# Editing a minibinder against ribonuclease Sa

The target was the bacterial guanyl-specific ribonuclease Sa.

Target sequence: MLAAGALAVTPGWARGPAIQDVGSVALAELPSEAQTTDRLIRAGGPFPYPKDGTVFGNRERLLPIKPRGHYREYTVKTPGARDRGARRIVCGGRPPTRPETCFYTGDHYASFRRIVY

Starting binder sequence: MARRRGWEIVEVDGYFYIRINLEGYEDVDLDADDLESLSPELQRFVREVVRRYAPRYLSRRYRNYVEKEGNELLVFFRRRR

The two are predicted to dock like this:
Amino acid sequence: MLAAGALAVTPGWARGPAIQDVGSVALAELPSEAQTTDRLIRAGGPFPYPKDGTVFGNRERLLPIKPRGHYREYTVKTPGARDRGARRIVCGGRPPTRPETCFYTGDHYASFRRIVY
Amino acid sequence: MARRRGWEIVEVDGYFYIRINLEGYEDVDLDADDLESLSPELQRFVREVVRRYAPRYLSRRYRNYVEKEGNELLVFFRRRR
Repeated sequence: MLAAGALAVTPGWARGPAIQDVGSVALAELPSEAQTTDRLIRAGGPFPYPKDGTVFGNRERLLPIKPRGHYREYTVKTPGARDRGARRIVCGGRPPTRPETCFYTGDHYASFRRIVY
Repeated sequence: MARRRGWEIVEVDGYFYIRINLEGYEDVDLDADDLESLSPELQRFVREVVRRYAPRYLSRRYRNYVEKEGNELLVFFRRRR
């Protein structure tokens, strides 16, 4: 019985194709710098880096597919670094100070874990 | 950069990236996000650094991402599928 078992697969834009293995992490288990960034996001800033709060495009579709402008990125400080490093929080939803979901990356957007509060 | 003028390796928590000084390079596109968007001269320099330090990242299994910050270029690596 092969026929009807095949789902009518919706186009990739209608499904979140890459989210099944994102994983999760409690905010309290992240570095203290991530907890600081979370506070700044909820306060609406001020942010220490010019790129903080700008649109994140999700070009590799590692996060749920959403319209452009849904996700914003924020820097998580790397101790001792004089640049932005590779640590980020990416949040989606409106308003930016009360996002629906946030994700942490320690490897410059190569992988994410959903932050659980 | 401690070891050589022009570049250094930044390593934290098992992840690393390469930071490259852009002094002497003109017209670096602020919106570039990959090596192919850079001038041929800068592309050659970046690839030579990667070849010396971490040659496996030149294979087709990896994608490079670049990010400009001030007068420096940051080079990150992601494994592709």

All structures and binding effects here were computed, not measured, and could be mistaken.

## Trial 1: R19E

What R19E did to predicted binding was weaken it sharply. The binder's R19, on strand 2, had formed a salt bridge with the target's D83 while resting against the like-charged R82. The variant could not be placed reliably on the target. Reversing the charge probably turned the attraction to D83 into repulsion, and the starting design stayed.

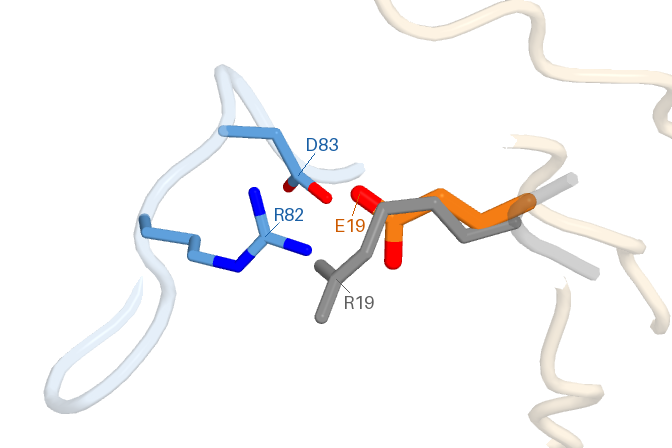
R19E laid onto the earlier design's pose, with the old side chain gray, the new one orange, and target residues R82 and D83 blue. Each close-up shows one of several predicted models, with close polar atoms joined by dashes; the discussion ignores those that don't recur across predictions.

## Trial 2: Y15I + E69D

After Y15I + E69D, modelled binding of the target improved greatly. On strand 2, I15 still lay against the target's A86 and D107, though without tyrosine's hydrogen bond to the D107 backbone. On strand 3, D69 kept the hydrogen bond to the target's R84 backbone, and in this model its charge no longer crowded that of D83. The binder's L30 also gained contact with the target's P50 and K51.

The shorter acid may have eased repulsion, but neither edit was tested alone. Both were carried forward.

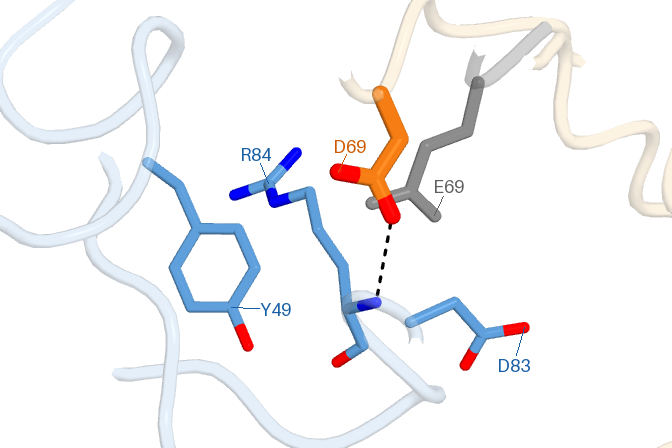
E69D beside target residues Y49, D83 and R84.

## Trial 3: Y65D + L74T + R78I

The Y65D + L74T + R78I variant's engagement with the target was predicted to fade badly. On strand 4, R78 had formed a salt bridge with the target's E60 and hydrogen bonds to the H108 and Y109 backbone. Isoleucine only grazed the target, and T74 lost leucine's contact with its D83. On strand 3, D65 hydrogen-bonded to the target's H108 instead of E60. Letting go of E60 plausibly contributed, and the edits were dropped.

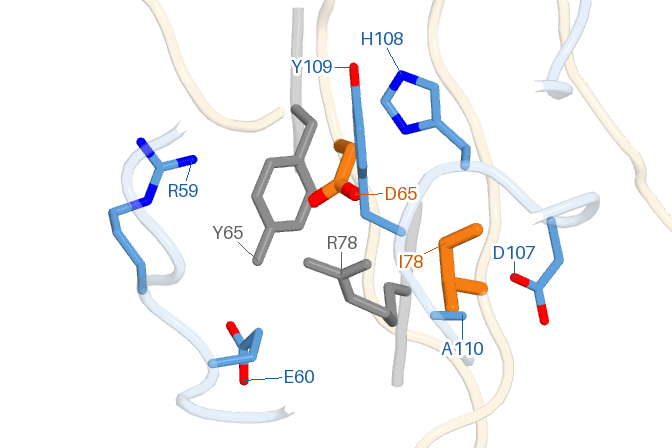
R78I and Y65D with target residues including E60, H108 and Y109.

## Trial 4: V12Y + R19H + K68Q

V12Y + R19H + K68Q, compared with the best design so far, was predicted to reduce affinity greatly. On strand 1, Y12 kept contact with the target's T78, reached A81 and hydrogen-bonded to the G80 backbone. However, H19 offered the target's D83 a hydrogen bond in place of a salt bridge. Binder position 68 lost its faint touch on the target's K51, and L30 came away too. These losses apparently outweighed anything tyrosine added.

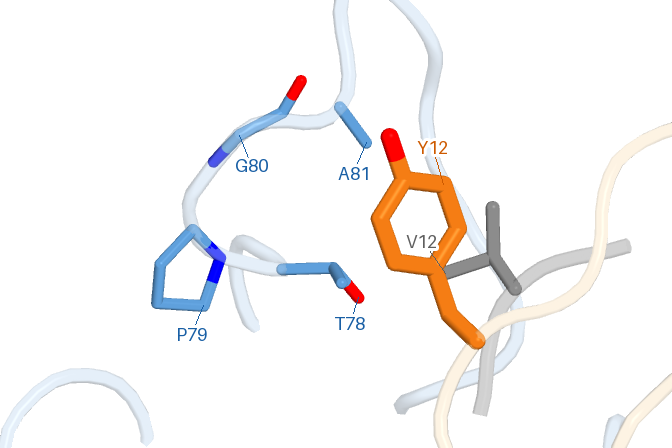
V12Y beside target residues T78, P79, G80 and A81.

## Trial 5: D33L

With D33L, computed binding weakened severely. D33, in a binder loop, had formed a salt bridge with the target's R59, which leucine merely brushed. The binder's L30 also slipped off the target's P50. Leucine is roughly aspartate's shape but uncharged, so this lone edit suggested that the charge pairing mattered.

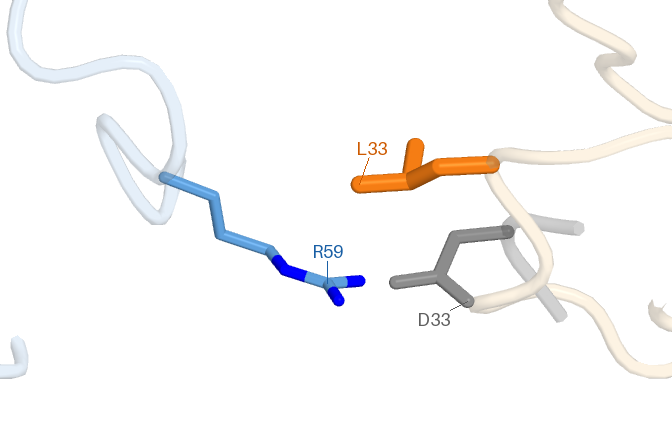
D33L next to the target's R59.

## Trial 6: I15Y + R63Y + F76L

In the I15Y + R63Y + F76L variant, predicted recognition of the target was far poorer than in the best design so far. The binder's I15 had touched the target's A86 and D107, and F76, on strand 4, had rested on A86 and H108. On strand 3, R63 had paired with the target's E60. No dependable complex emerged, so the effects of restoring tyrosine, removing a charge and losing a ring could not be separated.

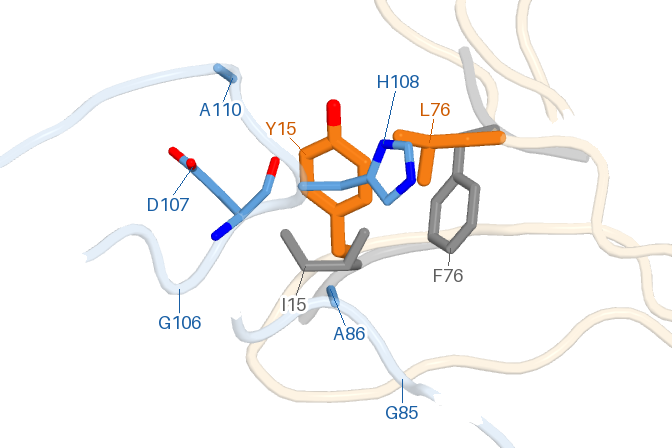
I15Y and F76L laid onto the earlier pose, near target residues A86, D107 and H108.

## Trial 7: D69N + F76Q

The predicted effect of D69N + F76Q was to weaken binding greatly, leaving the binder's placement uncertain. D69 had sat against the target's D83 and R84, hydrogen-bonding to the latter's backbone. Asparagine removed its charge, while glutamine replaced the ring that covered the target's A86 and H108. A flexible polar chain may suit that patch poorly, though either edit could have been responsible.

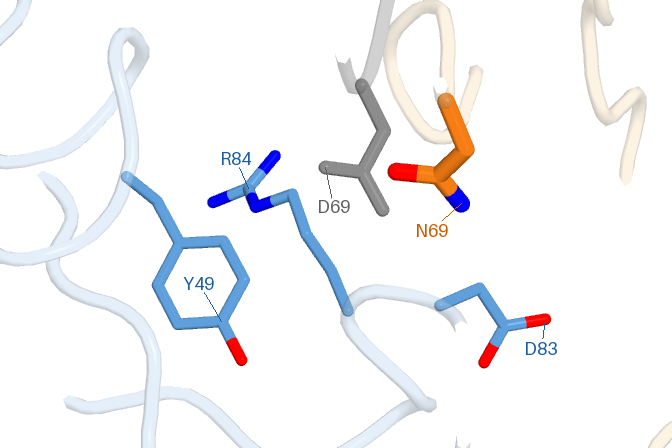
D69N with target residues Y49, D83 and R84.

## Trial 8: V12R + E72K + R81K

After V12R + E72K + R81K, modelled binding remained comparable. R12 touched the target's A81 as well as T78. On strand 4, K72 gave up the salt bridge to the target's R82, and the binder's terminal K81 only skimmed L62. Either those lost contacts were dispensable or gains and losses cancelled. The edits were not kept.

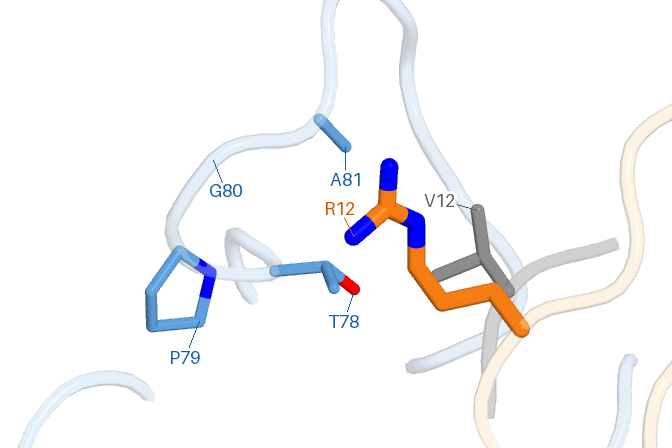
V12R alongside target residues T78 through A81.

## Trial 9: Y57K

The Y57K variant's engagement with the target was predicted to intensify. Neither tyrosine nor lysine at this binder loop position made lasting contact with the target. Elsewhere, the binder's R63 lost its salt bridge to the target's E60, and R78 its hydrogen bond to the Y109 backbone. The contacts did not explain the gain. Y57K was carried forward with Y15I + E69D.

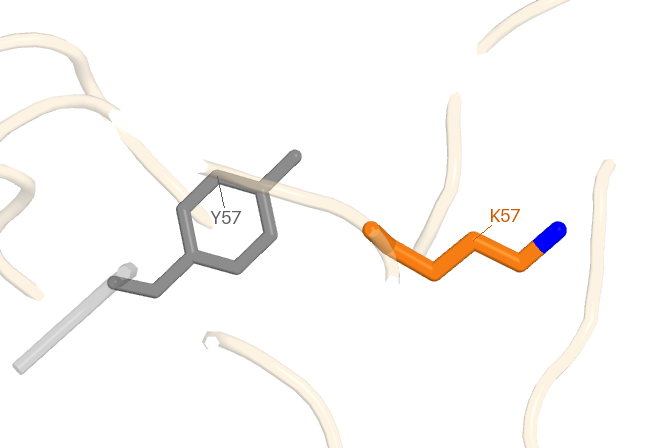
Y57K, with the old binder laid onto the new pose and no target residue close enough to draw.

## Trial 10: F45R

F45R, compared with the best design so far, was predicted to preserve affinity. Position 45, on the binder's helix, had no stable target contact with either side chain, which may be why so different a residue was tolerated. The binder's R78 regained its bond to the target's Y109 backbone, while E67 sat less snugly against H108. The edit was not adopted.

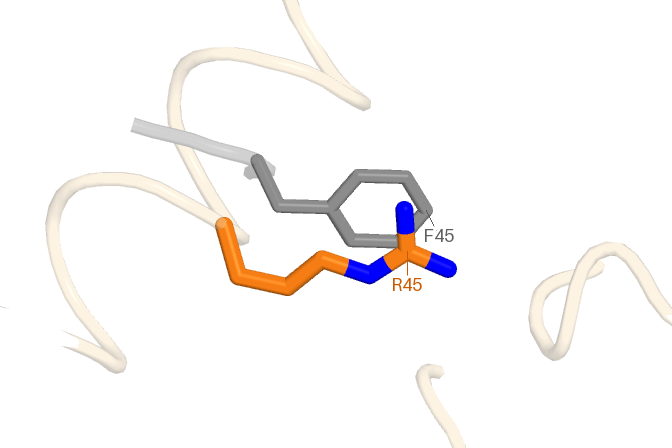
F45R, with no target residue near enough to show.

## Trial 11: F16I + E41A + N64L

With F16I + E41A + N64L, predicted binding improved. These binder positions, on strand 2, the helix and strand 3 respectively, made no persistent target contact before or after. The only interface change was that the binder's R78 stopped leaning on the target's Y109. Isoleucine generally suits strands and alanine helices, so a steadier fold is one possible reason, but the contacts offered no explanation. All three edits joined the best design so far.

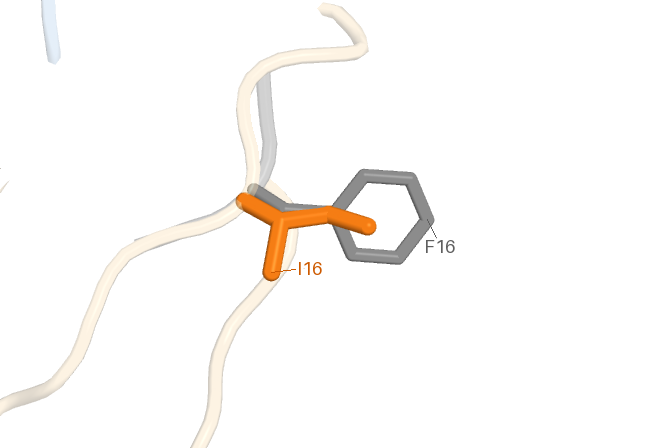
F16I, with no target residue within drawing range.

## Trial 12: R78K

In the R78K variant, computed recognition of the target was poorer than in the best design so far. Lysine still lay against the target's E60 and A110, but the salt bridge to E60 was gone, and the backbone hydrogen bond moved from H108 to Y109. Positive charge alone seemed insufficient. Arginine's broad guanidinium group can probably engage the acid and the backbone together in a way lysine's single amine cannot.

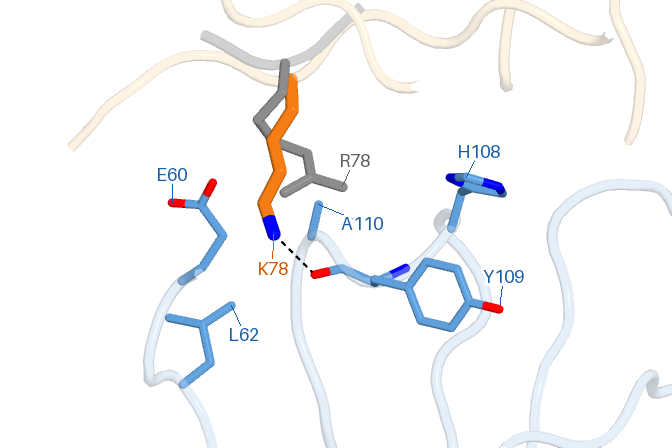
R78K among target residues E60, L62, H108, Y109 and A110.

## Trial 13: R19I + F76Y

What R19I + F76Y did to modelled binding was weaken it drastically, with no trustworthy arrangement of the complex. Isoleucine could not supply R19's salt bridge to the target's D83, and tyrosine added a hydroxyl to the ring that had rested on the target's H108. The result fitted the earlier replacements of R19, although the hydroxyl might also have hurt.

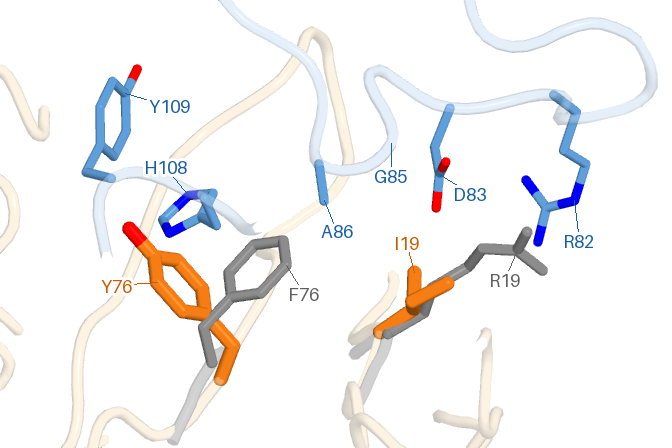
R19I and F76Y laid onto the earlier pose, near target residues R82, D83 and H108.

## Trial 14: D34P + Y65F + E67M

After D34P + Y65F + E67M, predicted binding deteriorated steeply, and the binder's position was unresolved. Each edit removed a polar group in use. The loop residue D34 had paired with the target's R59, and Y65 had hydrogen-bonded to its E60. On strand 3, E67 had formed salt bridges with the target's R84 and R88 and a hydrogen bond with H108. Nonpolar replacements probably left this charged surface short of partners.

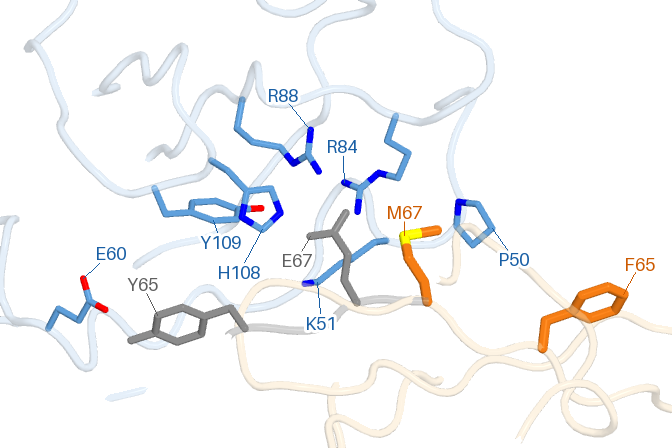
E67M and Y65F with target residues including E60, R84, R88 and H108.

## Trial 15: R19Q + E67D

The R19Q + E67D variant's engagement with the target was expected to fade. D67 preserved the salt bridges to the target's R84 and R88 and the hydrogen bond to H108, but no longer nestled against that histidine. Q19 traded the salt bridge with the target's D83 for a hydrogen bond. The binder's D13 also lost its bond to the target's T78, and L30 its contact with K51. Shorter reach, lost charge or both may have been the cause.

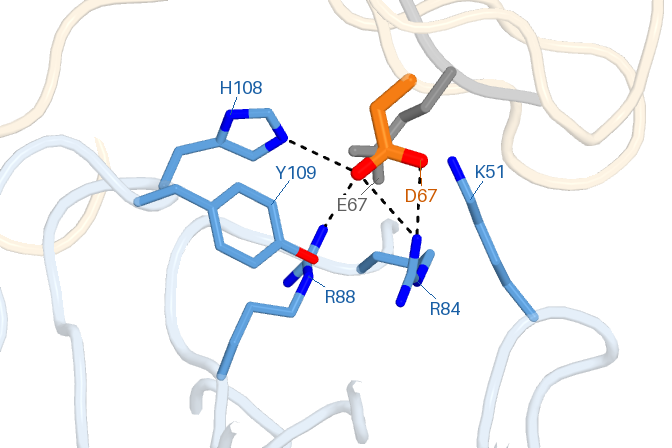
E67D near target residues R84, R88 and H108.

## Trial 16: R19L + E67D + R78K

R19L + E67D + R78K, compared with the best design so far, was predicted to cut affinity heavily, and no reliable binding mode was found. Leucine had no polar group to offer the target's D83, aspartate shortened the reach toward its R84 and R88, and R78K had already been unfavorable alone. Disturbing these sites together may have compounded the costs.

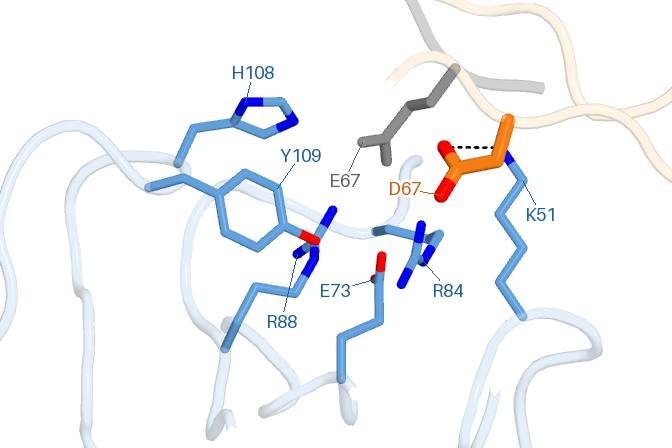
E67D with target residues including E73, R84, R88 and H108.

## Trial 17: D33L + S59G + F76Y

With D33L + S59G + F76Y, computed binding weakened greatly, and the complex was too uncertain to read. D33L removed an acid paired with the target's R59 and, given trial 5, might have been enough by itself. That left little to conclude about tyrosine beside the target's H108, or about glycine replacing the binder's S59, a loop residue without lasting target contact.

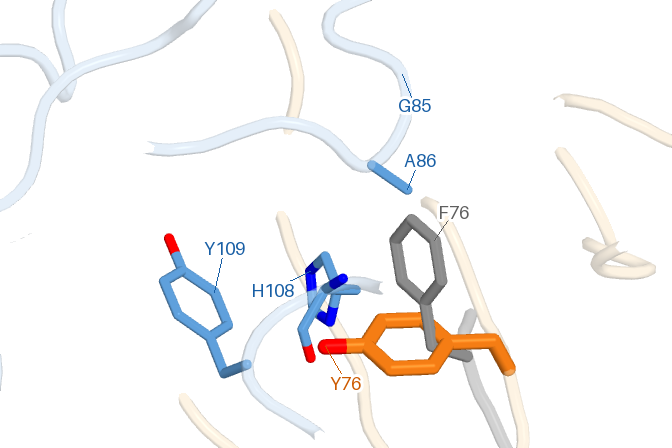
F76Y laid onto the earlier pose, beside target residues G85, A86, H108 and Y109.

## Trial 18: D13G + R19M + L30M

In the D13G + R19M + L30M variant, predicted recognition was far poorer than in the best design so far. Glycine removed the loop side chain that had hydrogen-bonded to the target's T78 and paired with R87. Methionines replaced the binder's R19, partner to the target's D83, and L30, which had rested on P50 and K51. Lost charge pairs were a plausible cause, but there was no credible docked structure to check.

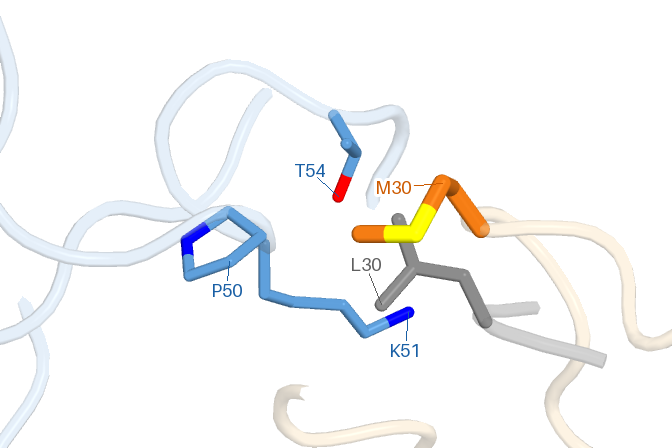
L30M beside target residues P50, K51 and T54.

## The best design and what this target wants

The best design overall carried Y15I + F16I + E41A + Y57K + N64L + E69D. It was predicted to bind far better than the starting design, with a confidently modelled interface.

Final binder sequence: MARRRGWEIVEVDGIIYIRINLEGYEDVDLDADDLESLSPALQRFVREVVRRYAPRKLSRRYRLYVEKDGNELLVFFRRRR

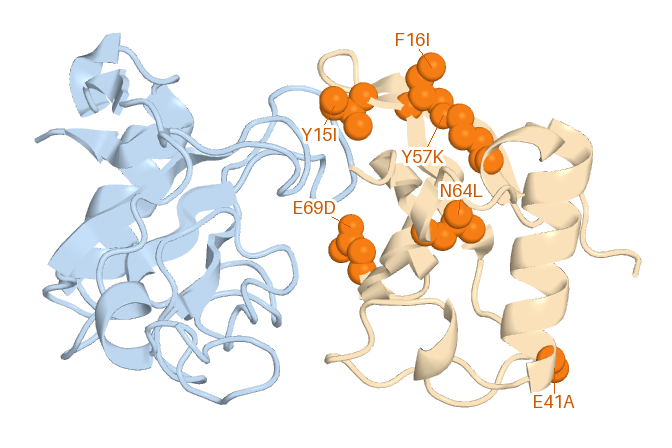
The final complex, with the target pale blue, the binder pale orange, and side chains changed from the start as orange spheres.

The predictions favor a binder that answers the target's mixed charges with well-placed opposites. Single edits gave the clearest evidence: arginine at binder position 19 for the target's D83, aspartate at 33 for R59, and arginine at 78 for E60 and the H108 backbone. Combined edits gave less direct support to glutamate at 67 for the target's R84, R88 and H108, tyrosine at 65 for E60, and aspartates at 13 and 34 for R87 and R59.

Among these polar sites, the models favor nonpolar side chains: the binder's I15 against the target's A86 and D107, L30 against P50 and K51, and F76 against H108. None was tested in isolation. I15 and D69 are supported as a pair, and since D69 sat near the target's like-charged D83 in the final model, relief of repulsion is a doubtful explanation for their gain.

The predictions argue against reversing or removing the key charges, treating lysine as equal to arginine at 78, or trading established salt bridges for new contacts elsewhere. They favor keeping that network intact while also exploring positions away from the interface, where Y57K and F16I + E41A + N64L improved modelled binding without adding a target contact.